# Reading a minibinder interface, one variant at a time

The starting design is a 92-residue minibinder that sets several strands and their neighbouring loops against an integron gene cassette protein from Hyphomonas.

Target: MANSIEYERNFAVFDADLPDDIVFSETGDISIPGGHALVQILASRLNAAGWQTNNPEQHEYYGWAFFVRQKQRKYWLLLQAGSSWLLICEPMGLFQKRAGFSSFLSALDRVLRATPIITKLSWHTRQDYEQGEVDRAKP

Starting binder: MSEFEKWLVKNLGLTEEEAEEIKEKARKLDRGAVLLELKDGRKITIYKIAKSSEDDDNMVLKVILRDRDGDDSITWFVHIKSDGSVSWYKDR

Backbone model:
């Protein structure tokens, strides 16, 4: 059976008005990806909204990730800075309930829209994002 | 050809014309994505996820290649460095 999450609009795409905090190594490689400041703001705002969050951690050289928990509901969030800022949310753990996921996405949407530096927020399926079809997104 | 264009030709099988078009569009990319349909029917989407504010030629690209049916995709993160060299990591 196909992964049921593939039809969810769990790819948030937006603009963010923050200084670039990327760090390059002496050899010119990315040492620390951009987005650290924003991911800390998002984790803090989700925590203030009643979700348990861990401290965000660097994900490879292209992003920042953290977990969000409430009771048995656990979600993994990945933030990627760039020409289109991207926040991916995926359900984790043993209980991947669709209704709970949609409710969390609605709560996440409210947190993002309440964040003043975030503008032009839209939500996409993975397929639409990978195809560059961002104009077909639902607000 | 730049090292990035060579990477596109060698690793993705693009024509030199396609690679040059992608390089120029990626260099100018500020918001959104570069979208291109290749001559063989595959599709490429590029997002810029990092660039140096001090050097326009130092950037990281997320390069997504989809087969013509759209069923599968392959993603690379490609770092174009100031000296023109490239390094890359295949995500899947």
């Amino acid at each position: 059976m196909a992964n049921s999450i593939e039809y969810e609009r769990n790819f948030a795409v937006f603009d963010a008005d923050l200084p670039d905090d990327i760090v390059f190594s002496e050899t010119g490689d990315i040492s620390i990806p951009g987005g650290h400041a924003l991911v800390q703001i998002l984790a803090s705002r989700l925590n203030a909204a009643g979700w348990q969050t861990n401290n965000p951690e660097q994900h490879e050289y292209y992003g920042w990730a953290f977990f969000v928990r409430q009771k048995q509901r656990k979600y993994w969030l990945l933030l990627q800075a760039g020409s289109s800022w991207l926040l991916i949310c995926e359900p984790m753990g043993l209980f991947q309930k669709r209704a709970g996921f949609s409710s969390f996405l609605s709560a996440l949407d409210r947190v993002l829209r309440a964040t003043p530096i975030i503008t032009k927020l839209s939500w996409h399926t993975r397929q639409d994002y990978e195809q560059g079809e961002v104009d077909r997104a639902k607000p | 050809m730049s090292e990035f264009e060579k990477w596109l030709v060698k690793n993705l099988g693009l024509t030199e014309e396609e690679a040059e078009e992608i390089k120029e569009k990626a260099r100018k990319l500020d918001r959104g994505a570069v979208l291109l349909e290749l001559k063989d029917g595959r599709k490429i989407t590029i997002y810029k996820i990092a660039k140096s504010s001090e050097d326009d030629d130092n950037m990281v690209l997320k390069v997504i290649l989809r087969d013509r049916d759209g069923d599968d995709s392959i993603t690379w993160f490609v770092h174009i460095k100031s000296d023109g060299s490239v390094s890359w990591y295949k995500d899947r």

The binder's second strand pairs with the target backbone at S83 and reaches the target helix carrying Y129 and E130. Its later strands meet target Y61 and Y62 and the target loop around F24 and D29.

All structures and binding changes here come from a model's predictions, not from measurements. Each variant is built from the incumbent, the best design so far, and every replacement is in the binder.

## 1. A50->S, F77->M, K81->R

Problem: Binder A50 grazes target I22 and I30, F77 rests against target Y61 and Y62, and K81 forms a salt bridge with target D29. Rate these replacements as positive, negative or null for predicted affinity.

Solution: Negative, most likely, so the starting design stays. R81 keeps the salt bridge, and S50 makes only glancing contacts. M77 retains a backbone hydrogen bond to target Y61 but no longer nestles against it. Losing the aromatic ring may matter, though no replacement is isolated.

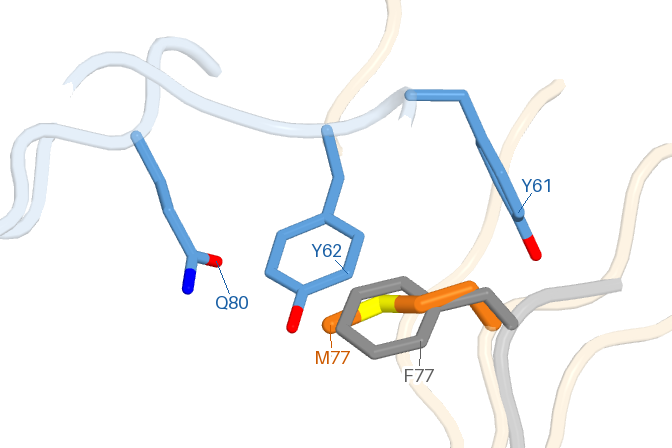
F77->M beside target Y61, Y62 and Q80, with the old side chain gray, the new one orange and target residues blue. Only one of the repeated predictions is pictured each time, with dashes for its possible hydrogen bonds; some don't hold up in repeat predictions, and the text doesn't count them.

## 2. G32->I, S87->R, D91->S

Problem: Binder G32 hydrogen-bonds through its backbone to target S83 and S84, S87 brushes target D29, and D91 hydrogen-bonds to target Y62. How do these replacements affect predicted recognition?

Solution: Recognition suffers in the model. R87 gains a salt bridge to target D29 and S91 keeps its bond, but I32 has no lasting contact. A branched side chain may disturb a loop shape that glycine permits, outweighing the new charge pair.

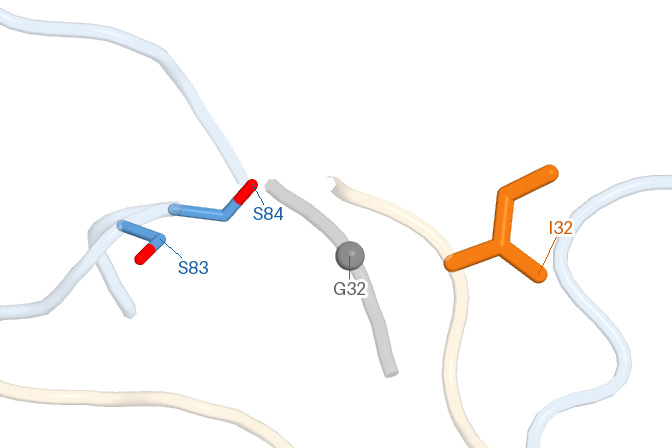
G32->I with target S83 and S84.

## 3. Y47->I

Problem: Binder Y47, on the second strand, lies against target S84 and Y129 and hydrogen-bonds to the latter's backbone. Would this variant outcompete the incumbent?

Solution: No, it is predicted to lose badly. The model cannot place the binder with confidence. Isoleucine offers neither a broad ring nor a hydrogen-bonding tip, so hydrophobicity alone seems insufficient here.

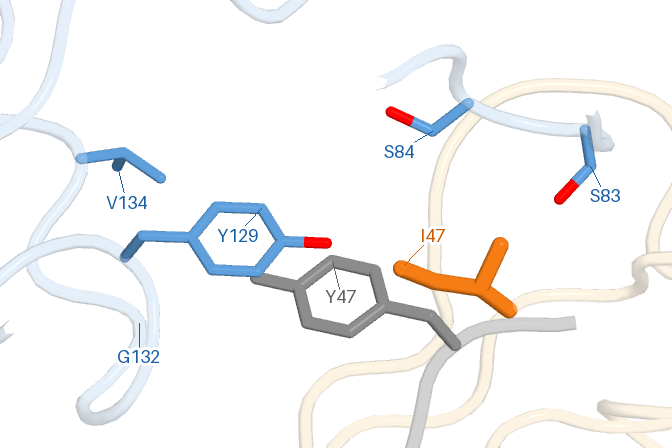
Y47->I with target S83, S84, Y129, G132 and V134.

## 4. Y47->L, S52->P, K62->Q

Problem: Binder Y47 engages target S84 and Y129, S52 touches target F24, and K62 lies lightly against target Q80, L86 and Y129. Would these replacements tighten or loosen the modelled grip?

Solution: Loosen it greatly, leaving no dependable predicted arrangement. Leucine shares isoleucine's shortcomings, but the loop proline or the lost positive charge could also contribute.

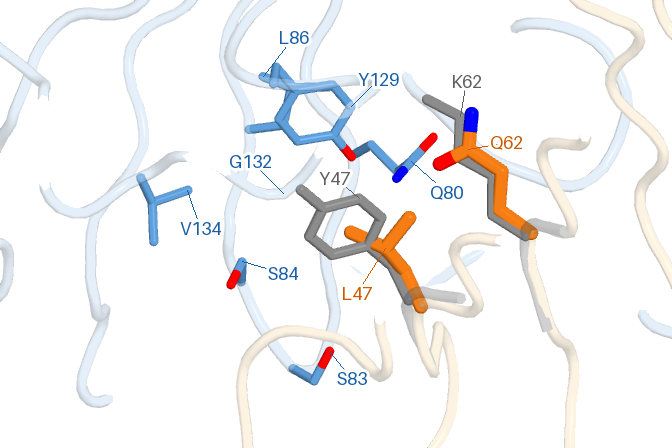
Y47->L and K62->Q near target Q80, S83 and Y129, with the variant overlaid on the earlier pose.

## 5. H79->R

Problem: Binder H79, on the fourth strand, touches target F24 and D29 and hydrogen-bonds to the backbone of target G28. Is arginine positive, negative or null for predicted affinity?

Solution: Null, most likely, and the incumbent stays. R79 preserves the hydrogen bond and leans on target Y61 instead of F24 and D29. The exchanged contacts may roughly cancel.

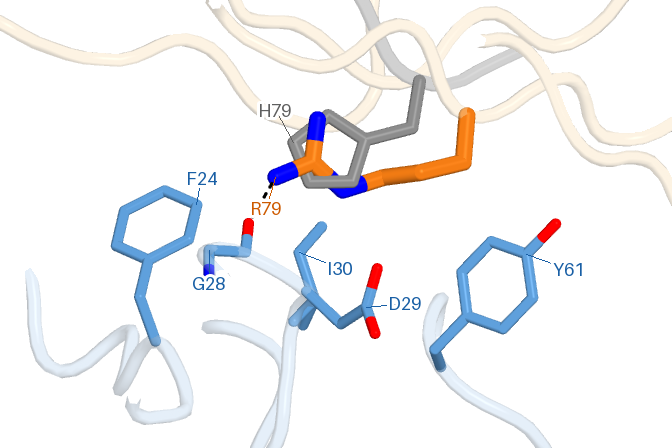
H79->R with target F24, G28, D29, I30 and Y61.

## 6. N58->T

Problem: Binder N58 sits in a loop against target F24. What does threonine do to predicted recognition?

Solution: Recognition suffers severely, and the model finds no convincing placement. One modest contact hardly explains this. Asparagine may support a backbone turn that branched threonine fits poorly.

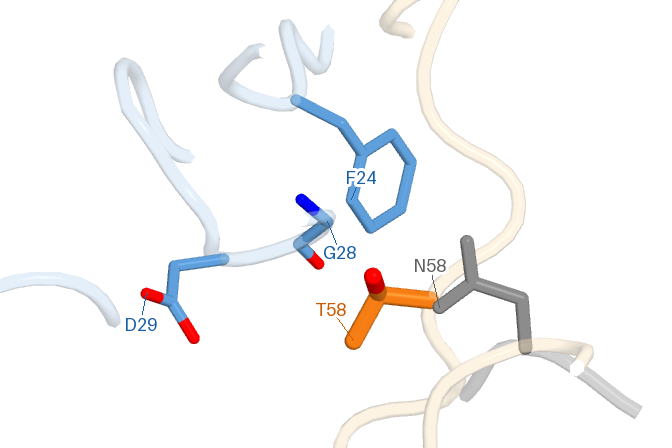
N58->T near target F24, G28 and D29, with the variant overlaid on the earlier pose.

## 7. K62->H

Problem: Binder K62, on the third strand, only skims target Q80, L86 and Y129. Would the histidine variant outcompete the incumbent?

Solution: No, it is expected to fall far behind, with its position on the target uncertain. Such light contacts give little warning. Lysine's reach, flexibility or charge may be needed in this spot.

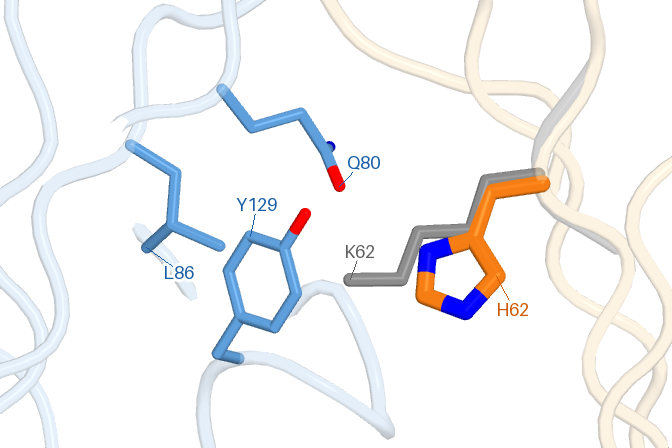
K62->H near target Q80, L86 and Y129, with the variant overlaid on the earlier pose.

## 8. Y89->L

Problem: Binder Y89, on the fifth strand, rests against target Y61. Would leucine tighten or loosen the predicted grip?

Solution: Tighten it, and this variant becomes the incumbent. L89 touches both target E60 and Y61, while binder T45 gains contact with target E130. The smaller nonpolar side chain may let the surfaces settle together more closely.

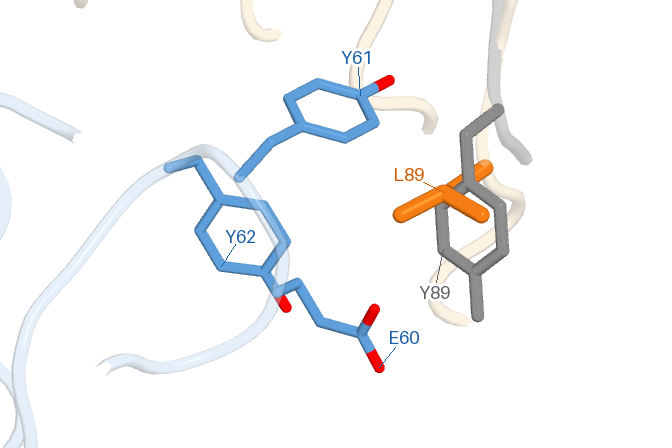
Y89->L with target E60, Y61 and Y62.

## 9. R31->Y, F77->L, R92->Q

Problem: Binder R31 forms a salt bridge with target D15 but lies near positive target K120. F77 meets target Y61, Y62 and Q80, and R92 is close to positive target R126. Are these replacements positive, negative or null for predicted affinity?

Solution: Strongly negative, most likely. Both like-charge pairings disappear, but so does the salt bridge, and L77 retains only target Y62. The lost attractions probably outweigh any relief from repulsion, though their shares are unknown.

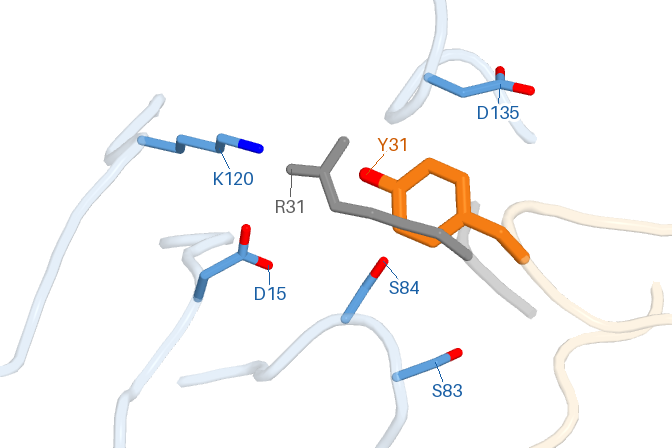
R31->Y with target D15, S83, S84, K120 and D135.

## 10. Y47->K

Problem: Binder Y47 still rests on target Y129 and bonds to its backbone. How does lysine affect predicted recognition?

Solution: Recognition suffers greatly in the model. K47 reproduces both contacts, yet binder G32 loses backbone bonds to target S83 and S84. With the isoleucine result, this suggests that tyrosine's rigid shape matters, perhaps by supporting the nearby loop.

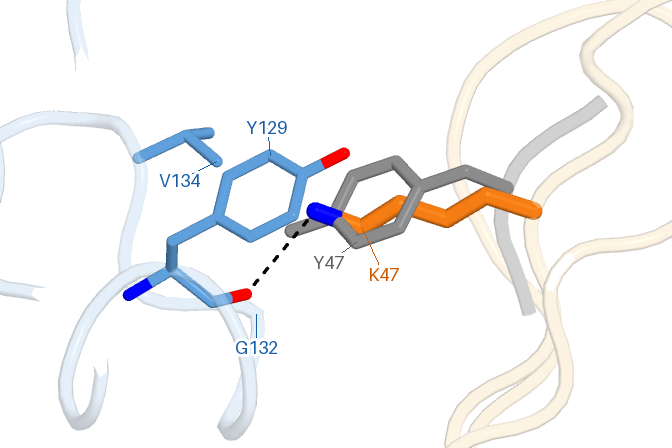
Y47->K with target Y129, G132 and V134.

## 11. Y47->F, K62->E, L89->V

Problem: Binder Y47 bonds to target Y129, K62 brushes target Q80, L86 and Y129, and L89 meets target E60 and Y61. Would this variant outcompete the incumbent?

Solution: No, it is predicted to lose heavily, and no reliable complex emerges. Phenylalanine lacks the hydroxyl, glutamate reverses a charge, and valine shortens a contact. Because they arrive together, this does not establish that the hydroxyl is essential.

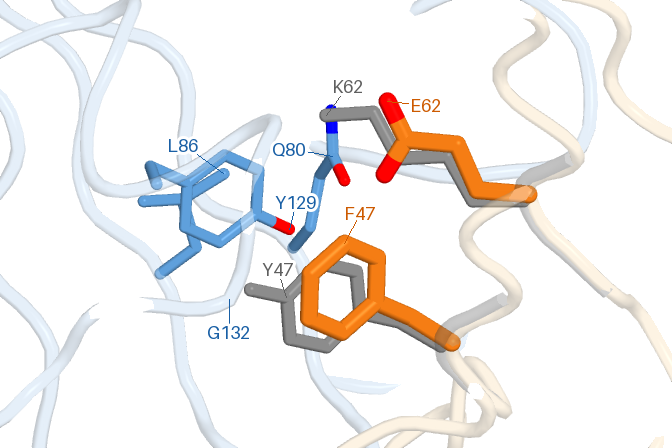
Y47->F and K62->E near target Q80, L86, Y129 and G132, with the variant overlaid on the earlier pose.

## 12. K23->R, K81->R, L89->F

Problem: Binder K23 sits in a helix without persistent target contact, K81 pairs with target D29, and L89 touches target E60 and Y61. Would these replacements tighten or loosen the modelled grip?

Solution: Loosen it. R23 stays uninvolved and R81 keeps the salt bridge. F89 trades target Y61 for Y62, while binder F77 loses its bond to target Y61 and its contact with Q80. The returning ring may crowd this patch, although the arginines cannot be excluded as causes.

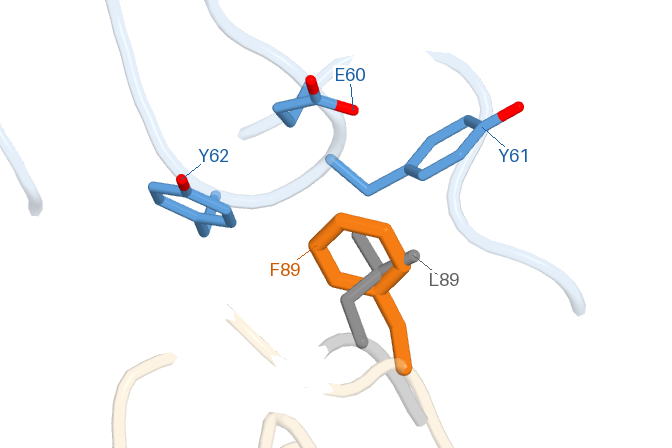
L89->F with target E60, Y61 and Y62.

## 13. K81->Q

Problem: Binder K81, on the fourth strand, makes a salt bridge with target D29. Rate glutamine as positive, negative or null for predicted affinity.

Solution: Negative, most likely. Q81 hydrogen-bonds to target D29 and touches G28, but a neutral amide apparently cannot match the charge pair.

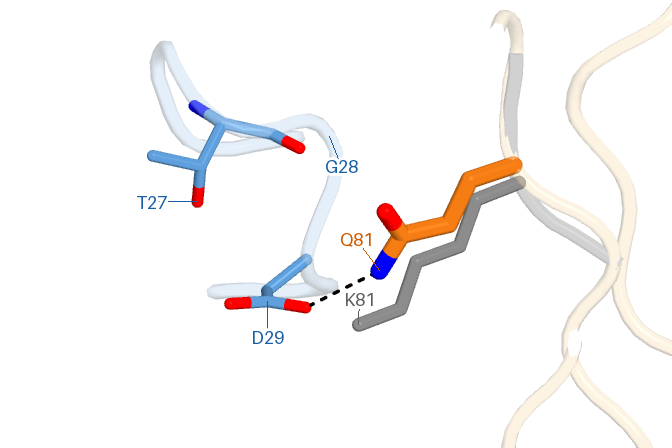
K81->Q with target T27, G28 and D29.

## 14. Y47->A, K62->H, V78->S

Problem: Binder Y47 lies against target Y129, K62 skims target Q80, L86 and Y129, and V78 grazes target Y61. What happens to predicted recognition?

Solution: It suffers severely, with no trustworthy placement. K62->H already does this alone, so the separate costs of removing the tyrosine ring and making position 78 polar cannot be read here.

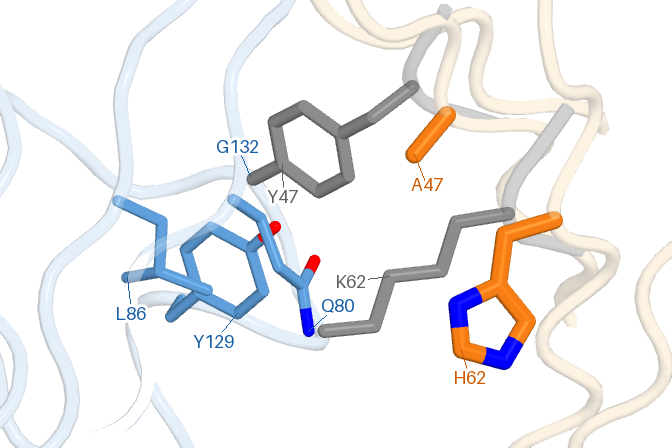
Y47->A and K62->H near target Q80, L86, Y129 and G132, with the variant overlaid on the earlier pose.

## 15. G70->F

Problem: Binder G70, in a loop, has only fleeting contact with target Q127. Would the phenylalanine variant outcompete the incumbent?

Solution: Yes, the prediction says it would, and it takes over. F70 itself makes no consistent target contact. Binder R66 now reaches target Q127, while binder G32 loses a bond to target S84. The benefit may come indirectly through loop shape, but the contacts leave that unresolved.

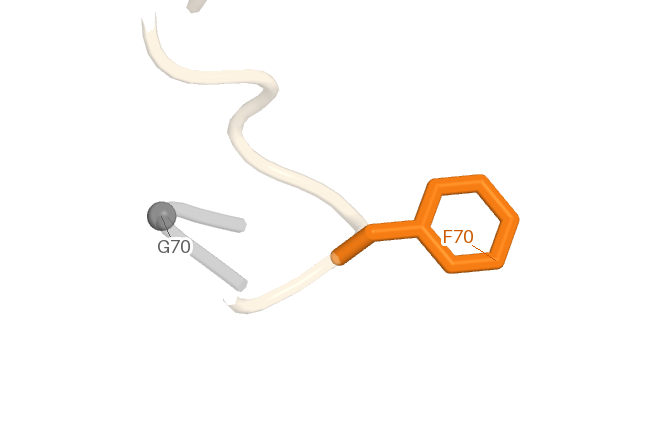
G70->F, with the old binder overlaid on the new pose and no target residue close enough to draw.

## 16. A33->P, K43->R, H79->N

Problem: Binder A33 has no regular target partner, K43 forms a salt bridge with target E133, and H79 now rests against target D29. Would these replacements tighten or loosen the predicted grip?

Solution: Tighten it, and all three carry forward. P33 meets target G132 and V134. R43 keeps the salt bridge and adds contact with target Q131, including a bond to its backbone, while N79 bonds to the backbone of target G28. These gains plausibly outweigh some lost contacts with target Y61 and Y62, though no single replacement can claim the credit.

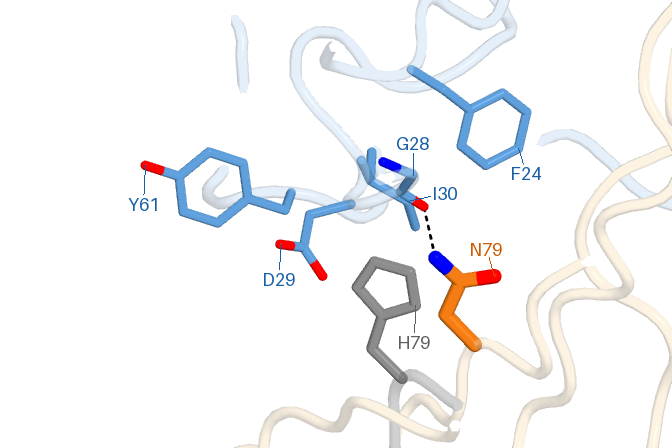
H79->N with target F24, G28, D29, I30 and Y61.

## 17. K48->L, S82->P, D91->E

Problem: Binder K48 pairs backbone to backbone with target S83, S82 has no stable target contact, and D91 touches and hydrogen-bonds to target Y62. Are these replacements positive, negative or null for predicted affinity?

Solution: Positive, most likely, so all three are kept. L48 preserves the backbone pairing and also fits against target S83. The longer E91 still touches target Y62 but now bonds to target Q80. P82 stays clear of the target and may stiffen its loop. Any of these could contribute.

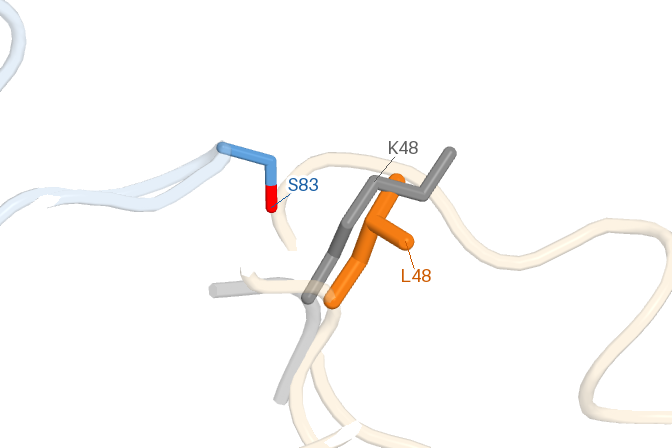
K48->L with target S83.

## What the predictions favor

The best design is variant 17, predicted to bind far better than the start and with a confidently modelled interface. It carries A33->P, K43->R, K48->L, G70->F, H79->N, S82->P, Y89->L and D91->E.

Final binder: MSEFEKWLVKNLGLTEEEAEEIKEKARKLDRGPVLLELKDGRRITIYLIAKSSEDDDNMVLKVILRDRDFDDSITWFVNIKPDGSVSWLKER

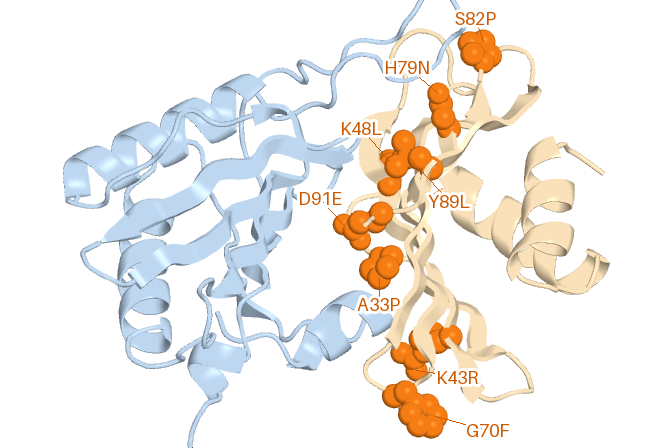
The final complex, with the target pale blue, the binder pale orange and side chains that differ from the start as orange spheres.

At the centre, the predictions favor binder Y47 against target Y129, beside backbone pairing between binder position 48 and target S83. They also favor lysine at binder 62, which finally hydrogen-bonds to target Q80 and Y129, and asparagine in the loop at binder 58.

Around this centre, the target's acidic residues suit positive partners: binder R31 for D15, R43 for E133, R66 for E130 and K81 for D29. Of these, only the charge at 81 is tested alone. Target Y61 and Y62 suit nonpolar contact from binder F77 and L89, with leucine preferred over tyrosine at 89. Binder 79 accepts several side chains able to bond to the backbone of target G28, and F70 appears to help indirectly.

The predictions argue against isoleucine or lysine at binder 47, threonine at 58, histidine at 62 and glutamine at 81. More tentatively, since these appear only in combinations, they discourage a bulky residue at binder 32 and the loss of either R31's charge or F77's ring.